Designing a minibinder against a cupin domain

A binder at this site had to meet two chemical demands at once: covering nonpolar side chains on the target's strands, and supplying hydrogen-bond partners to the backbone and polar groups beside them. The target was a cupin domain-containing protein from Enterobacteriaceae, and the binder was a 64-residue miniprotein.

Target sequence: APGARTVFDAQQTMLVEPVFPWDEQLRFDMFAVTLAPGAQSDSTPHERGVTEHVVVIEGELELQTDGVWRRLGPGEGLKFAGDRPHAYRNATSLPVRFHSLIHYPSP

Starting binder: MIKRHIVEFVLNKEGEGFMLLILYFEDGSTEYYTVNEPIKFKSREEYIKYFEKRKEEIIKEVLQ

Predicted structure:
Amino acid sequence: APGARTVFDAQQTMLVEPVFPWDEQLRFDMFAVTLAPGAQSDSTPHERGVTEHVVVIEGELELQTDGVWRRLGPGEGLKFAGDRPHAYRNATSLPVRFHSLIHYPSP
Amino acid sequence: MIKRHIVEFVLNKEGEGFMLLILYFEDGSTEYYTVNEPIKFKSREEYIKYFEKRKEEIIKEVLQ
Repeated sequence: APGARTVFDAQQTMLVEPVFPWDEQLRFDMFAVTLAPGAQSDSTPHERGVTEHVVVIEGELELQTDGVWRRLGPGEGLKFAGDRPHAYRNATSLPVRFHSLIHYPSP
Repeated sequence: MIKRHIVEFVLNKEGEGFMLLILYFEDGSTEYYTVNEPIKFKSREEYIKYFEKRKEEIIKEVLQ
């Protein structure tokens, strides 16, 4: 297997791997994320106009946008404004895996 | 010469906090930072405030 993939690992609490690295022409990143049981991730607002699409691959994800937590299961997704506070939470006893696409508008 | 960054503040079930930081540079290079602190945080607000400061410190060091 190729060893070139970049992986972030917060002591097995959150694992982040690029699926598609930054695309200069289409202006997006796509990450595969694994969040451990009981963990929460808080995202600071991105640049103005950034949108995010999340699709759950395995497990159950809670996603907070506009102060409201929503629950997503496998195959479900949500599009939301990434330039506002948002958070991810795994309130289950199993890992959750999801993909996150982050799109940046043209300047 | 930082073009943009991505940051995630992470809290595990034990109350320990971490930060993941990606820096994208104008020359096309990317640097990745993971900050692990052996500190338990008492609130969501406390750990966010802590890591906001740590993020600023790292960015300042990189720009030296």

The binder's first strand paired with the target backbone at Q40 and D42, its second strand covered target F8, M14 and F31, and its helix lay against target D42. All structures and changes in binding were computed, not measured. Each step edited the best design so far, called the parent, and only improvements were carried forward. Edits always refer to the binder.

Step 1. When V10E was introduced into the parent, predicted binding declined sharply. The valine, on the first strand, had packed against target T13 and M14, whereas glutamate reached only M14. Placing a carboxylate against this largely nonpolar patch probably cost hydration without offering a compensating partner.

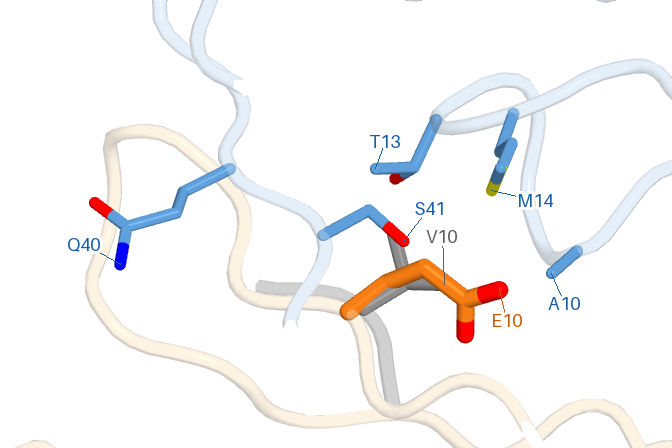
V10E near target T13 and M14, with the old side chain gray, the new one orange and target residues blue. Each close-up shows one of several predicted models, with close polar atoms joined by dashes; the text counts only contacts that most of the models share.

Step 2. With the parent as the baseline, Y24F left predicted affinity about level. This second-strand tyrosine had only grazed target D29 and F31, and phenylalanine grazed just D29. Binder I6 gained contact with target H46, but the hydroxyl itself seemed dispensable.

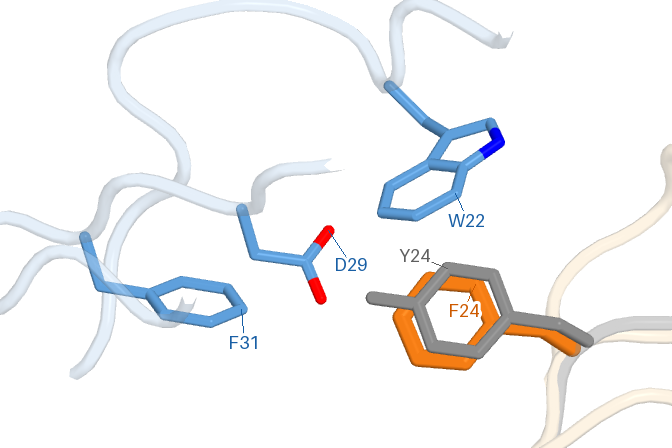
Y24F beside target W22, D29 and F31.

Step 3. The modeled complex suggested that E8D did not appreciably change binding. The shorter acid on the first strand kept the hydrogen bonds to target S41 and S43, and traded packing on S43 for packing on target M14. Either chain length could evidently reach the serines.

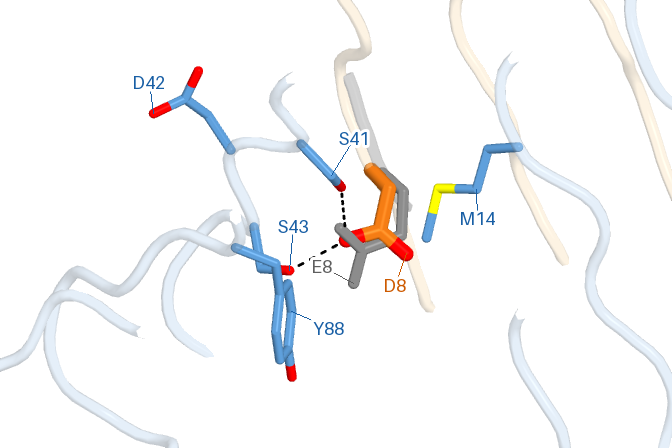
E8D among target M14, S41 and S43.

Step 4. V10H likely disfavored complex formation, and strongly. The variant could not be placed on the target with confidence, so nothing reliable replaced the valine's contacts with target T13 and M14. Histidine, like glutamate, is larger and more polar than valine, which suggested a preference for a compact nonpolar group.

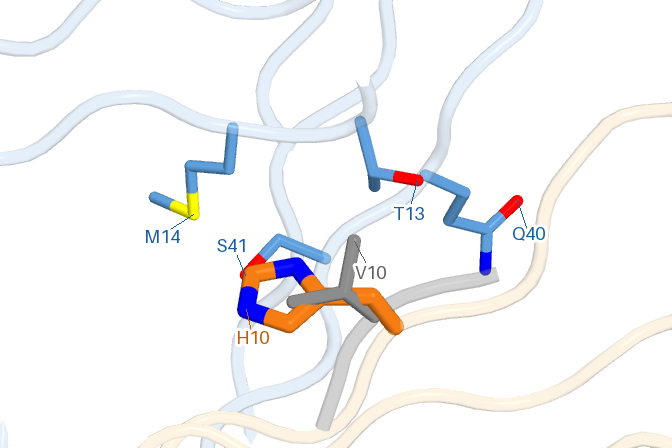
V10H with target T13, M14, Q40 and S41.

Step 5. With E8V in place, the target was predicted to be engaged about as well as by the parent. Valine gave up the hydrogen bonds to target S41 and S43 and rested on target M14, while binder E52 gained contact with target T44. Those bonds may have been worth little more than the bonds to water they replaced, or the new packing may have offset their loss.

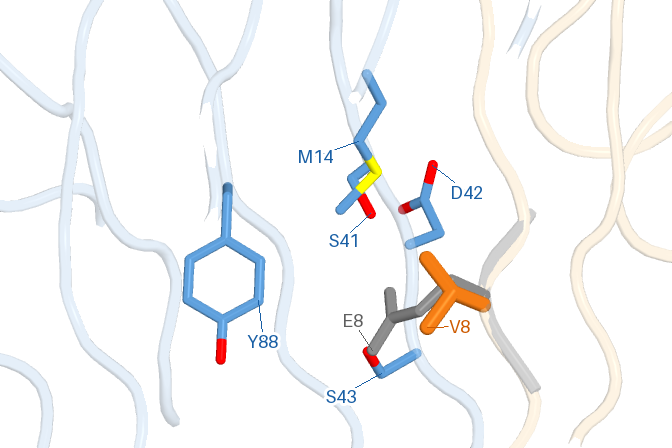
E8V among target M14, S41 and S43.

Step 6. The N12L variant was predicted to be a far worse binder than the parent. At the end of the first strand, asparagine and leucine both packed against target T13, so the contacts did not explain the drop. The amide's polarity or its backbone preferences may have mattered.

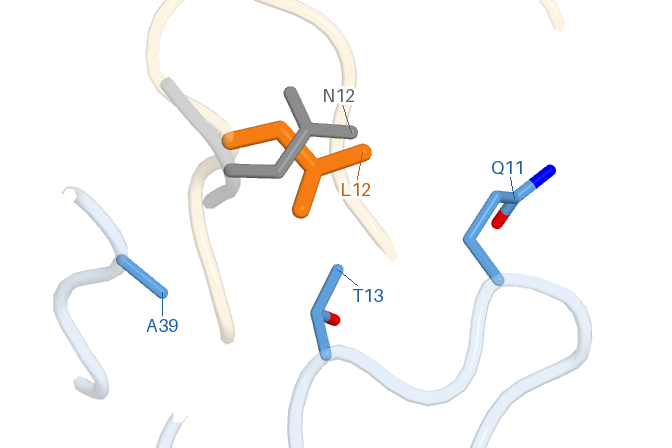
N12L beside target Q11, T13 and A39.

Step 7. When K13E was introduced, predicted binding held steady. Both residues lay against target G38 from the loop following the first strand. Neither formed a salt bridge with the target, which probably explained why reversing the charge mattered so little.

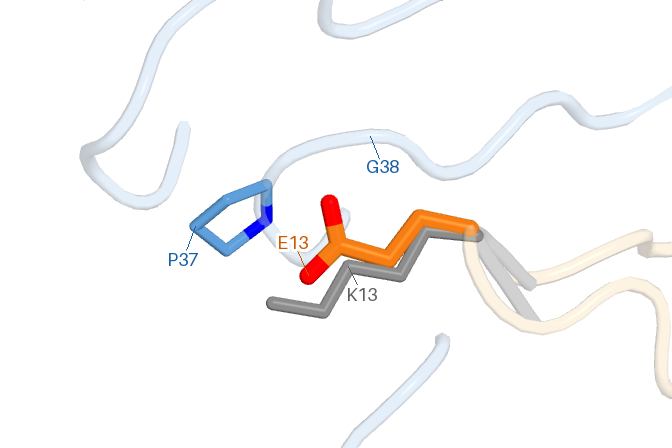
K13E beside target P37 and G38.

Step 8. Relative to the parent, N12Q lowered predicted affinity greatly. Asparagine had rested on target T13, but the glutamine variant yielded no trustworthy arrangement of the complex. Glutamine retains the amide and adds one methylene, so polarity alone was not enough. Together with leucine, it pointed to a need for asparagine's particular size and geometry.

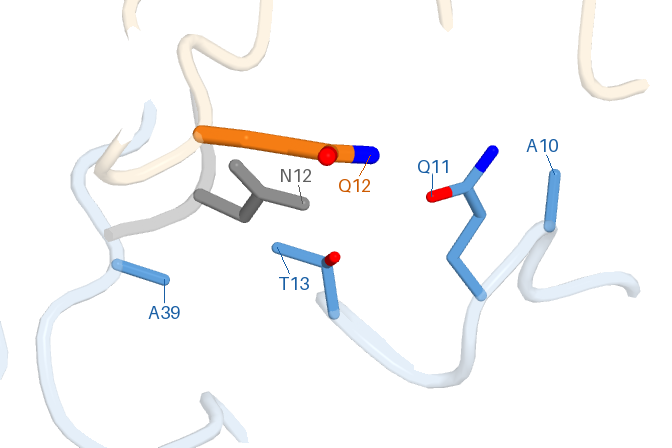
N12Q with target A10, Q11, T13 and A39.

Step 9. The modeled complex suggested that V7N tightened binding, and this variant became the parent. Valine on the first strand had simply packed against target T44, while asparagine kept that contact and added a hydrogen bond. Elsewhere, binder K55 also bonded to T44, binder I6 reached target H46, and binder T34 reached target F8. A small polar side chain plausibly suited the threonine because it could satisfy a polar group as well as cover it.

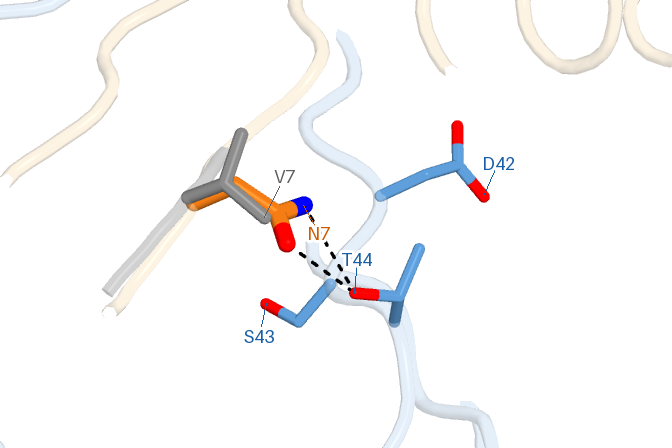
V7N beside target D42, S43 and T44.

Step 10. I48L likely left complex formation about unaffected. Both isomers packed from the helix onto target D42, so the position of the branch seemed unimportant. The hydrogen bond from binder R44 to target Q64 disappeared without evident cost.

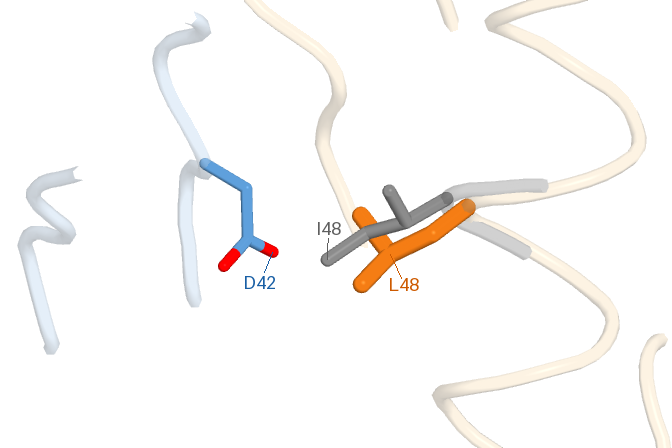
I48L against target D42.

Step 11. With L11I in place, the target was predicted to be engaged better than by the parent, and the edit was kept. Both residues made the same backbone-to-backbone hydrogen bond with target Q40, so no new contact accounted for the gain. Isoleucine branches at its beta carbon and favors extended structure, which may have steadied the pairing strand.

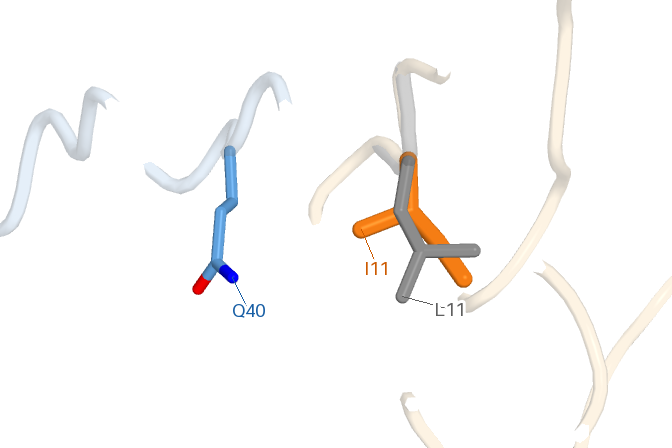
L11I beside target Q40.

Step 12. The Y24R variant was predicted to be about as good a binder as the parent. Where tyrosine had made only glancing contact, arginine packed on target W22 and formed a salt bridge with target D29. However, binder R4 lost its own bridge to D29 and its hydrogen bond to target Y104, pairing instead with target E47 and approaching the like-charged target R27. The new interactions apparently just replaced old ones.

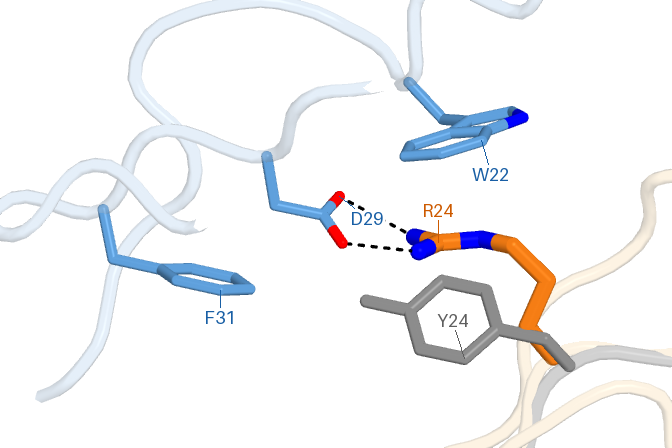
Y24R beside target W22, D29 and F31.

Step 13. When I48V was introduced, predicted binding stayed essentially the same. The smaller helix residue still packed on target D42, and binder I11 and Y47 gained contacts with target Q40. All the aliphatic residues tried here seemed to give adequate cover.

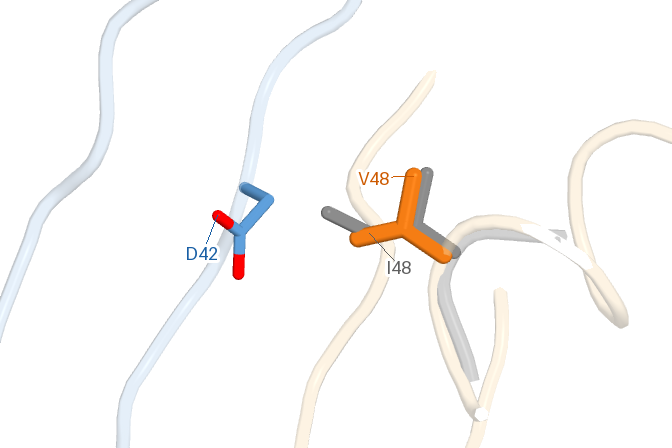
I48V against target D42.

Step 14. With the parent as the baseline, F9M raised predicted affinity, and it was carried forward. Methionine preserved the first strand's backbone bond to target D42, and packed on D42 where phenylalanine had packed on target T44. Binder N7 now paired with the backbone of T44, and binder E52 packed against and bonded to that threonine as binder K55 lost its bond. Replacing a rigid ring with a flexible chain may have let the strand pairing extend.

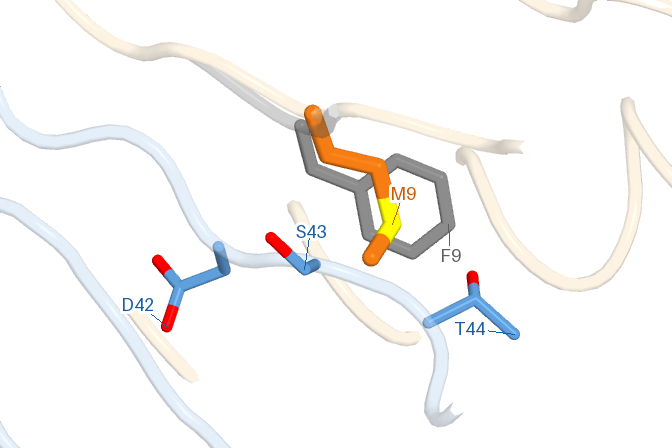
F9M beside target D42, S43 and T44.

Step 15. The modeled complex suggested that M9K made little difference to binding. Lysine kept the backbone bond to target D42 and exchanged side-chain packing there for a hydrogen bond to target T44, while binder E52 stopped packing on T44. Lysine and methionine are both long and unbranched, so shape may have counted for more than charge.

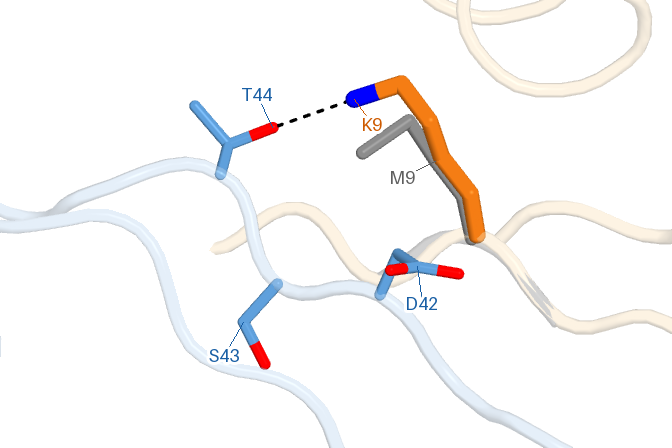
M9K beside target D42, S43 and T44.

Step 16. N7F likely disfavored complex formation. Phenylalanine packed on target T44 but lost both the backbone pairing and the additional hydrogen bond that asparagine had made there. Despite some new contacts farther along the strand, binder I6, L20 and I22 lost packing on target H46, V16 and F31, respectively. Like the earlier valine, the ring offered the threonine no polar partner, and its bulk may have shifted the strand.

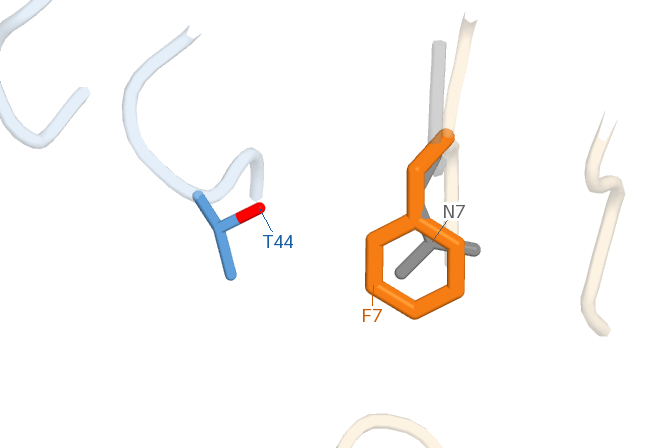
N7F against target T44.

Step 17. With Y24F in place, this time on the updated parent, predicted engagement of the target was again about equal. Both rings merely brushed target D29 and F31, which supported the view that this position was peripheral.

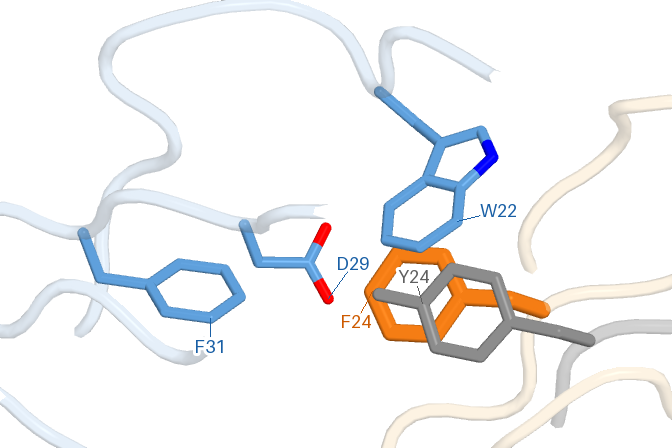
Y24F beside target W22, D29 and F31.

Step 18. The K55E variant was predicted to be a much worse binder than the parent. Either residue at this helix position made only marginal contact with target T44. Yet binder N7 lost a hydrogen bond to T44, and binder E52 lost both its bond and its packing there, which new bonds from binder H5 to target E47 did not make up for. Lysine may have held nearby E52 in position, whereas a second acid would have repelled it.

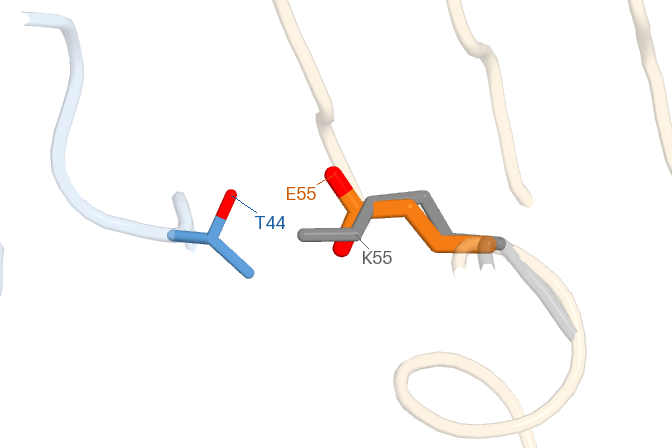
K55E near target T44.

The best design was the one from step 14, carrying V7N/F9M/L11I. It was predicted to bind far better than the start, and its interface was modeled with confidence.

Final binder: MIKRHINEMVINKEGEGFMLLILYFEDGSTEYYTVNEPIKFKSREEYIKYFEKRKEEIIKEVLQ

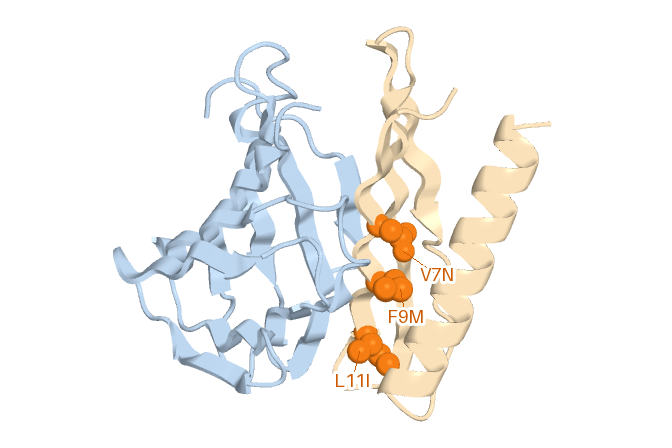
The final complex, with the target pale blue, the binder pale orange and the side chains that differ from the start as orange spheres.

For this target, the predictions favored a binder strand that paired through positions 7, 9 and 11 with the backbone of target T44, D42 and Q40. Along that strand they favored small, polar asparagine at 7, flexible methionine or lysine at 9, and beta-branched isoleucine at 11. Compact valine at 10 and asparagine at 12, both against target T13, were preferred to every replacement tried. Lysine at 55 appeared to support the polar network around target T44.

Binder positions 8, 13, 24 and 48 tolerated the edits tried. Binder R4 against target D29, and I6, L20 and I22 over target F8, V16 and F31, also formed part of the modeled interface but were never varied. The predictions argued against aromatic bulk at 7 or 9, larger polar residues at 10, leucine or glutamine at 12, and an acid at 55.